A phenylalanine on a helix of L-fucose mutarotase marks the site addressed by this 63-residue minibinder. Beside it sit an arginine, several acidic side chains and a loop carrying valine, proline and glycine.

The target sequence is: MLKGIPPIIQPDLLKILSEMGHGDAIVLADAHFPAESVGVRSHVIRYDGQPIEPLLDAVLQLIPLDQYTEHPVLLMDKVPGDTVDTPIWDRYRQVIDRHEPGKQAGIGMLERFAFYEEAGRSYCIVATGEQSQYANIIIRKGVIR

The starting binder is: SQEERDQAELERLEQAMARISEELGPGISPSPEYREGAREFERLYPRAKRVERRMARAAARRQ

Predicted starting complex, target first:
Amino acid sequence: MLKGIPPIIQPDLLKILSEMGHGDAIVLADAHFPAESVGVRSHVIRYDGQPIEPLLDAVLQLIPLDQYTEHPVLLMDKVPGDTVDTPIWDRYRQVIDRHEPGKQAGIGMLERFAFYEEAGRSYCIVATGEQSQYANIIIRKGVIR
Amino acid sequence: SQEERDQAELERLEQAMARISEELGPGISPSPEYREGAREFERLYPRAKRVERRMARAAARRQ
Repeated sequence: MLKGIPPIIQPDLLKILSEMGHGDAIVLADAHFPAESVGVRSHVIRYDGQPIEPLLDAVLQLIPLDQYTEHPVLLMDKVPGDTVDTPIWDRYRQVIDRHEPGKQAGIGMLERFAFYEEAGRSYCIVATGEQSQYANIIIRKGVIR
Repeated sequence: SQEERDQAELERLEQAMARISEELGPGISPSPEYREGAREFERLYPRAKRVERRMARAAARRQ
């Protein structure tokens, strides 16, 4: 363990976060997400025992959100007409607000297939044990200032 | 009425997109059927969002 590094961030994820350049993305994928097939050109690491919300909080302690794109945070939108409740999205907004106030209003939404395409361009997909539906989140790393 | 036409259009778009989602199933596939369905879903989605926004604006203006 290292001083100043959240314990949930294991060495493999710390390496990924350090390697990411400005504008590279990382996906925190829920248990329903097809991480291996989507991430053919990405690093895929497994955090099967971890929920996303505390992992998001830890990641945002270490990297800033991108300052040059309109939506440095992207979520996968529900299929239109789907009535599934997504309370985890509000929890994500609260986490983002704590780390980068105002950026929670700039979260973008992608439909399922566009989300898969965008996730496939990421540097890394973290496959988590998050059981909530529609919990996948893409985060674009910004310039450290 | 415009509200009735918008609601019917949204329902048709929602049903079409739900059918595509069900037929393709979870995950991703290289098959031509998957790619064709994904492209159609992508075409329908912005239309559905436009109708939703139009209906939301109309509802806000009534009160």

Every structure here, and every verdict on whether binding rises, falls or holds, is computed rather than measured. Each step makes one replacement in the reference, meaning the best binder so far, which is initially the starting design.

What does G27D do to predicted affinity for the target? It lowers it. G27, in the loop between the binder's first and second helices, hydrogen bonds through its backbone to target R112. With aspartate there, the binder cannot be placed reliably on the target. The loop may need a backbone shape that glycine adopts more easily, and the reference keeps G27.

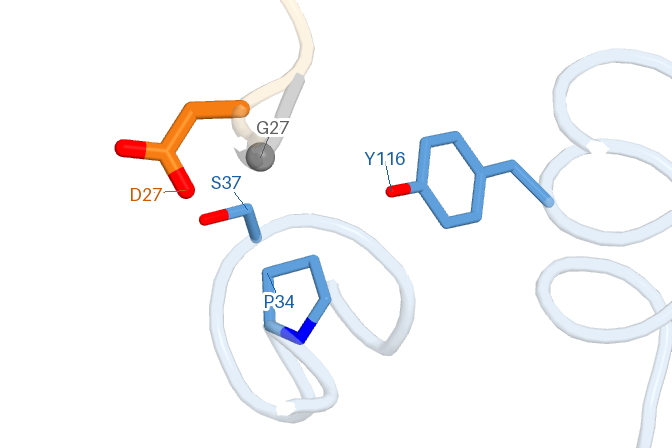
G27D with target P34, S37 and Y116; in close-ups the old side chain is gray, the new one orange and the target's residues blue. The close-ups each come from a single predicted structure, whose polar contacts are dashed; the discussion ignores those that don't recur across predictions.

Up, down or flat: where does Y45K send modelled binding? Down, a long way. Y45, on the binder's second helix, hydrogen bonds to target D77 and rests against P80 and E111. Lysine might seem suited to those acids, but the variant has no dependable binding position. A flexible cation apparently cannot stand in for the ring and its hydroxyl, so Y45 stays.

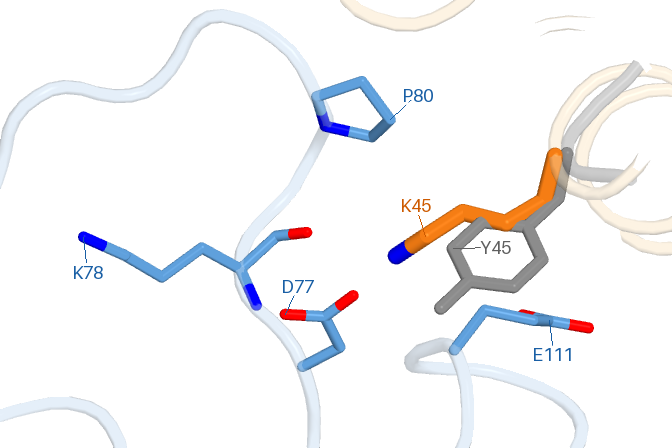
Y45K, laid onto the earlier design's pose, with target D77, K78, P80 and E111.

What is the computed effect of F41Y on binding? Positive. F41, on the binder's second helix, lies against target V79, E111 and F113. Tyrosine keeps the E111 and F113 contacts, while target V79 now meets binder S21 instead. The added hydroxyl shows no hydrogen bond, so the gain may reflect a subtly different fit. The F41Y variant becomes the reference.

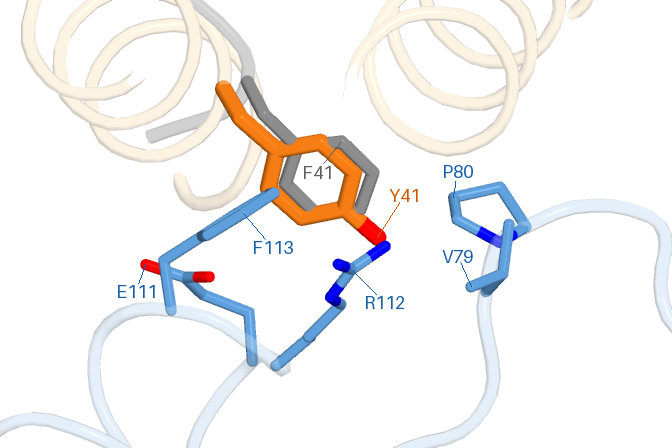
F41Y with target V79, P80, E111, R112 and F113.

Is A38R predicted to make the binder stickier? No, far less sticky. A38, on the binder's second helix, touches target F113. Arginine keeps that contact, reaches target A114 and forms salt bridges with E111 and E117. However, binder S21 and G25 lose their hydrogen bonds to target R112, and S21 leaves target V79. The long side chain probably shifts the binder at a cost the salt bridges cannot repay. A38 is retained.

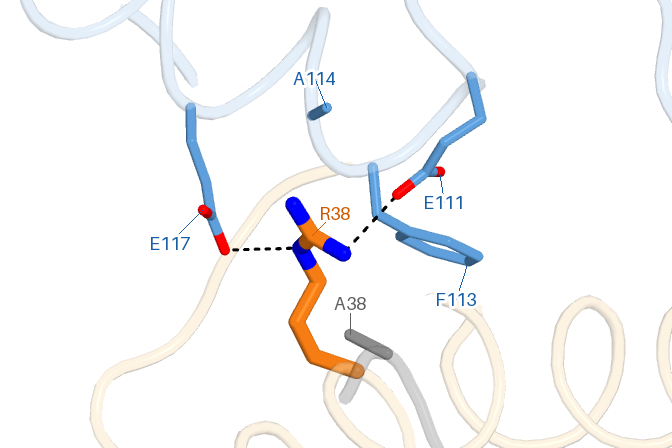
A38R with target E111, F113, A114 and E117.

What would you expect A38M to do to binding strength, if anything? Probably weaken it greatly. Where the binder's alanine sits against target F113, methionine leaves no trustworthy arrangement of the complex. Since a charged and an uncharged long side chain both fare badly here, lack of room is the likeliest explanation. The reference is unchanged.

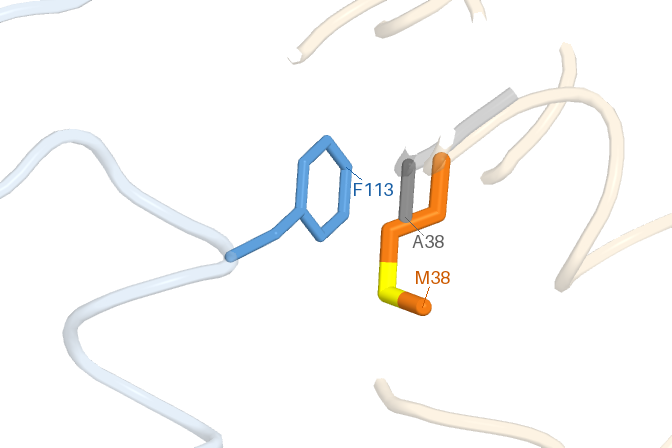
A38M with target F113.

Tell me what Y41L does to computed affinity. It lowers it sharply. The binder's Y41 ring lies against target E111 and F113, whereas the leucine variant cannot be positioned with confidence. Phenylalanine and tyrosine both support an interface, suggesting that this position needs a broad aromatic face as well as hydrophobicity. Y41 stays.

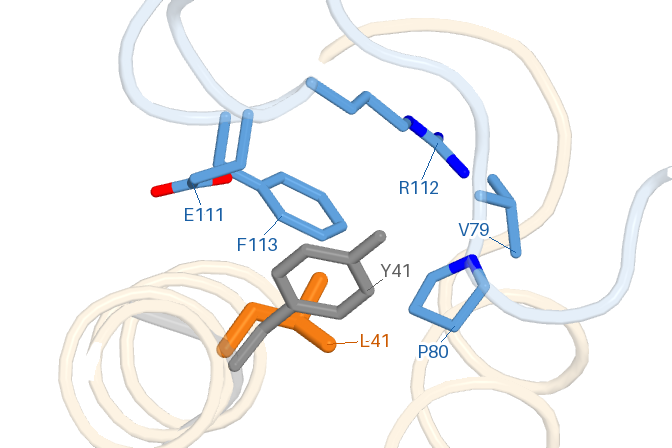
Y41L, laid onto the earlier design's pose, with target V79, P80, E111, R112 and F113.

Does predicted binding go up, go down or stay flat with Y45A? Down, steeply. In the current reference, Y45 hydrogen bonds to target D77 and presses against both D77 and E111. Alanine removes the ring and hydroxyl, and no reliable complex emerges. Taken with the lysine result, this suggests that losing tyrosine is itself the problem, so the replacement is dropped.

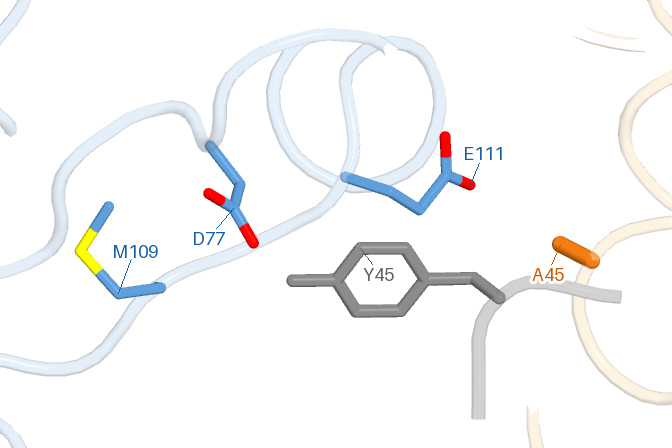
Y45A with target D77, M109 and E111.

What is the modelled effect of G27D now that the reference carries Y41? Strongly negative. The binder's glycine offers a backbone hydrogen bond to target R112, while aspartate makes no lasting contact with the target. An acid near an arginine does not guarantee a salt bridge, and loop geometry again seems to matter more. G27 remains.

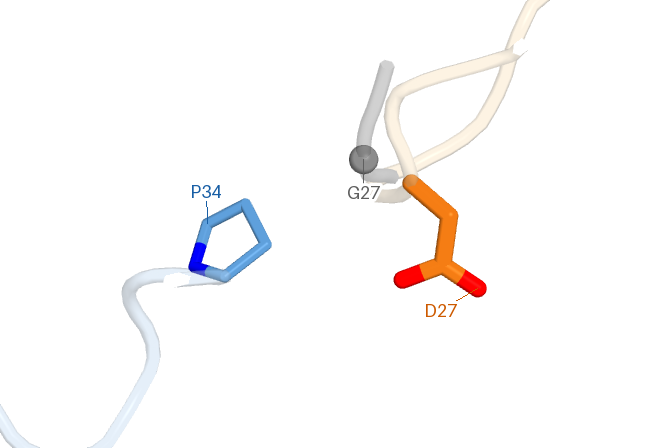
G27D with target P34.

Does Y34K make the binder stickier in the prediction? No, much less sticky. Y34, on the binder's second helix, leans on target F113, and with lysine the binder's placement becomes uncertain. A thin, charged side chain is presumably a poor cover for the phenylalanine ring. The reference keeps Y34.

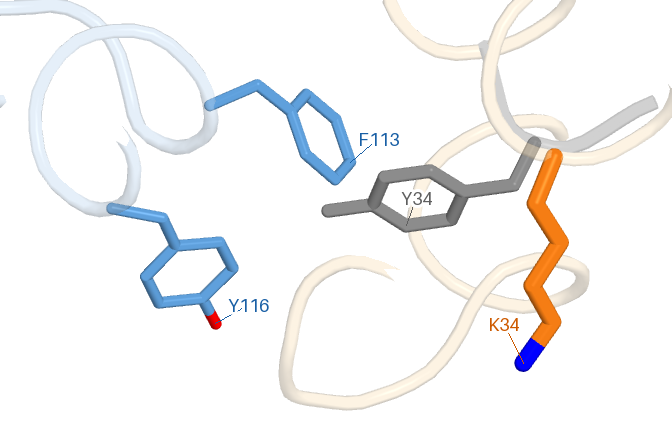
Y34K with target F113 and Y116.

How would you expect K49E to change the strength of binding, if at all? It probably weakens it. K49, on the binder's second helix, forms a salt bridge with target D77, whereas glutamate finds no stable partner. The charge reversal removes an attraction and may add repulsion, which would account for the decline. K49 is kept.

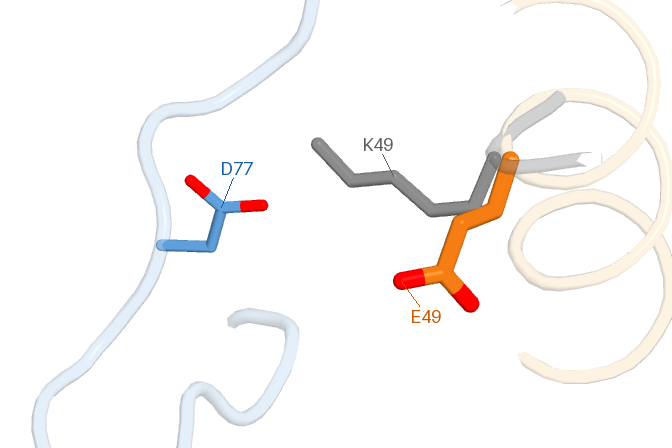
K49E with target D77.

What does E42L do to modelled affinity? It lowers it greatly. E42, on the binder's second helix, touches target F113 and sits near the like charges of target E111 and E117. Leucine looks like a way to relieve that repulsion, yet it yields no credible placement. The contacts do not explain this result, and E42 stays.

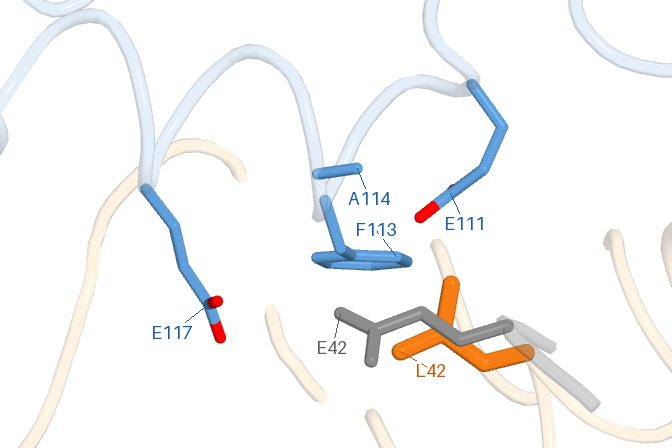
E42L with target E111, F113, A114 and E117.

Answer with up, down or flat: how does S21N affect computed binding? Up. S21, on the binder's first helix, hydrogen bonds to target R112 and touches V79; asparagine keeps only the bond. Elsewhere, binder I20 gains contact with target F113, and binder L10 and E14 reach target G81, with E14 leaving target P80. The longer side chain may let the helix settle more favorably. S21N joins F41Y in the reference.

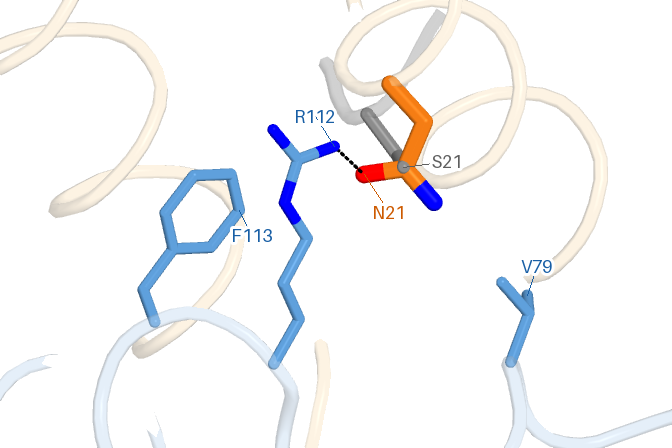
S21N with target V79, R112 and F113.

Which word describes the predicted effect of N21D on binding? Negative. In place of asparagine's hydrogen bond to target R112, aspartate makes a salt bridge and a backbone hydrogen bond with it, and touches target V79. But binder L10 loses target G81, and binder K49 and E52 come away from target P80. The attractive local pairing seems to compromise the wider fit, so N21 stays.

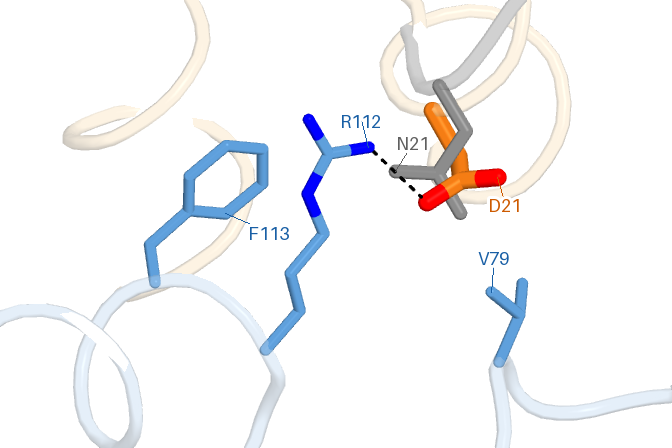
N21D with target V79, R112 and F113.

Is the binder computed to be stickier with E14Q? Yes, stickier. On the binder's first helix, glutamate and glutamine alike rest against target V79 and G81, so the contacts do not account for the gain. One possibility is that shedding a negative charge helps beside a target loop containing D77 and D82. E14Q is carried into the reference.

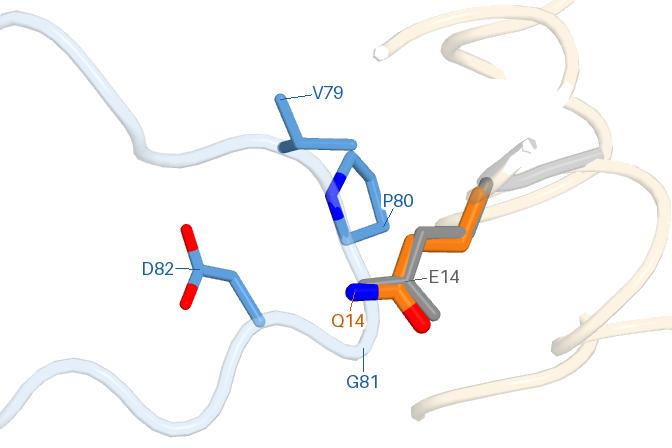
E14Q with target V79, P80, G81 and D82.

What, if anything, should we expect E52N to do to binding strength? Probably next to nothing. E52, on the binder's second helix, touches target P80 and hydrogen bonds to the backbone of G81; asparagine keeps only the P80 contact. Binder L10 leaves target P80 and G81, while binder Q14 trades its G81 contact for a hydrogen bond to the P80 backbone. These changes appear roughly to cancel, and the reference keeps E52.

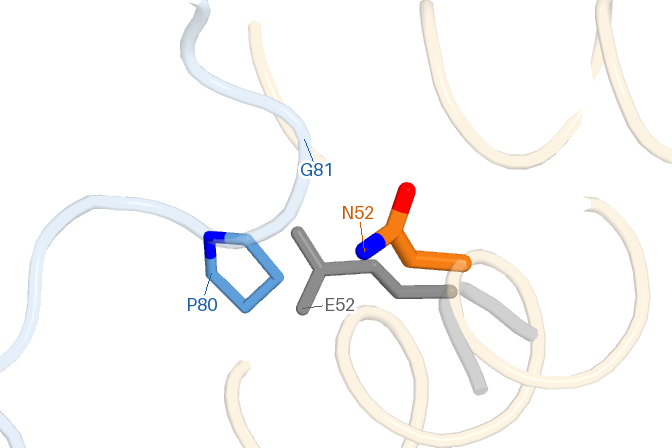
E52N with target P80 and G81.

Tell me what A48Y does to predicted affinity. It lowers it. A48, on the binder's second helix, touches target P80, as does tyrosine. Around it, binder L10 loses target P80 and G81, binder Q14 moves from target V79 to P80, and binder N21 picks up V79. The bulky ring seems to disturb how the first helix meets this loop. A48 is retained.

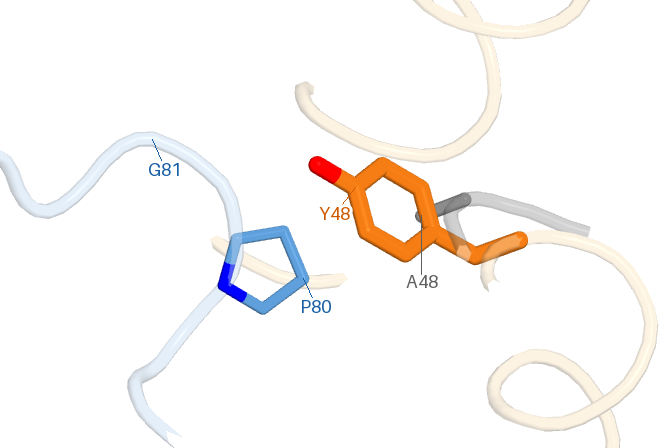
A48Y with target P80 and G81.

Is modelled binding up, down or flat with A48L? Down. Leucine preserves alanine's contact with target P80, but binder L10, Q14 and N21 undergo the same contact changes as with tyrosine. An aliphatic and an aromatic side chain giving the same pattern points to size as the likely cause. The reference stands.

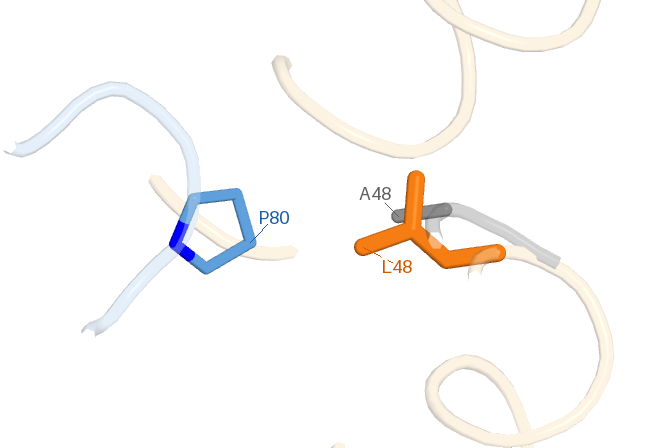
A48L with target P80.

What is the expected effect of N21Y on binding? Negative. Tyrosine exchanges asparagine's hydrogen bond to target R112 for packing against R112 and F113. Binder Q14 gains packing and a hydrogen bond at target P80, and binder I28 reaches target Y116. Yet the binder's loop loses its backbone hydrogen bonds, from G25 and G27 to target R112 and from P26 to target Y116. The ring probably displaces that loop, and the replacement is not kept.

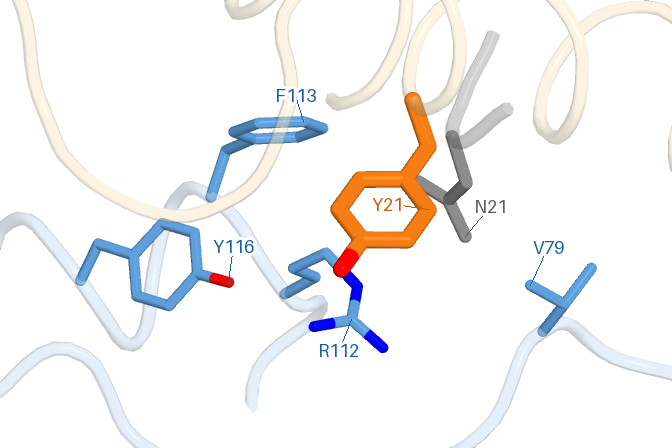
N21Y with target V79, R112, F113 and Y116.

The best design overall is F41Y+S21N+E14Q, which is predicted to bind far better than the start and has a confidently modelled interface.

Its sequence is: SQEERDQAELERLQQAMARINEELGPGISPSPEYREGAREYERLYPRAKRVERRMARAAARRQ

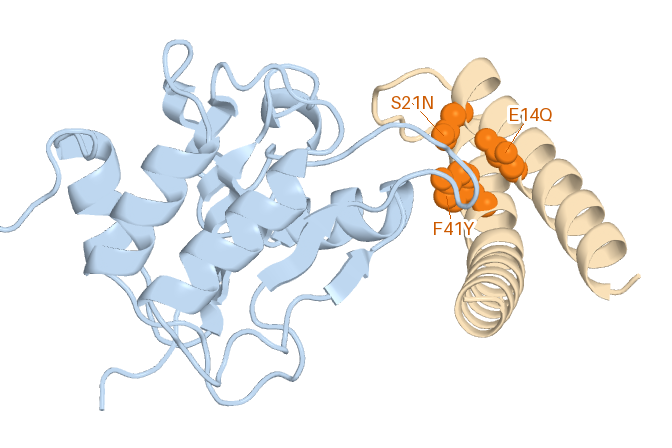
The whole final complex, with the target pale blue, the binder pale orange and side chains that differ from the start as orange spheres.

Against this target, the predictions favor a binder that surrounds target F113 with aromatic rings at positions 34 and 41, preferably tyrosine at 41, alongside the aliphatic I20 and L24 and a small A38. Target R112 is best met by a neutral amide at binder position 21 and by the backbone of a loop that keeps glycine at 27. Target D77 is well served by binder Y45 and a positive charge at 49, while the target's V79 to G81 stretch suits a neutral Q14 and a small A48. Binder position 52 accepts glutamate or asparagine.

The predictions argue against bulk at binder positions 21, 38 and 48, against acids at 14, 21, 27 and 49, and against removing the rings at 34, 41 and 45. They also prefer E42 to leucine despite its acidic neighbors on the target. Above all, they favor preserving the fit of the whole interface, since a new salt bridge or extra packing can come at the expense of contacts elsewhere.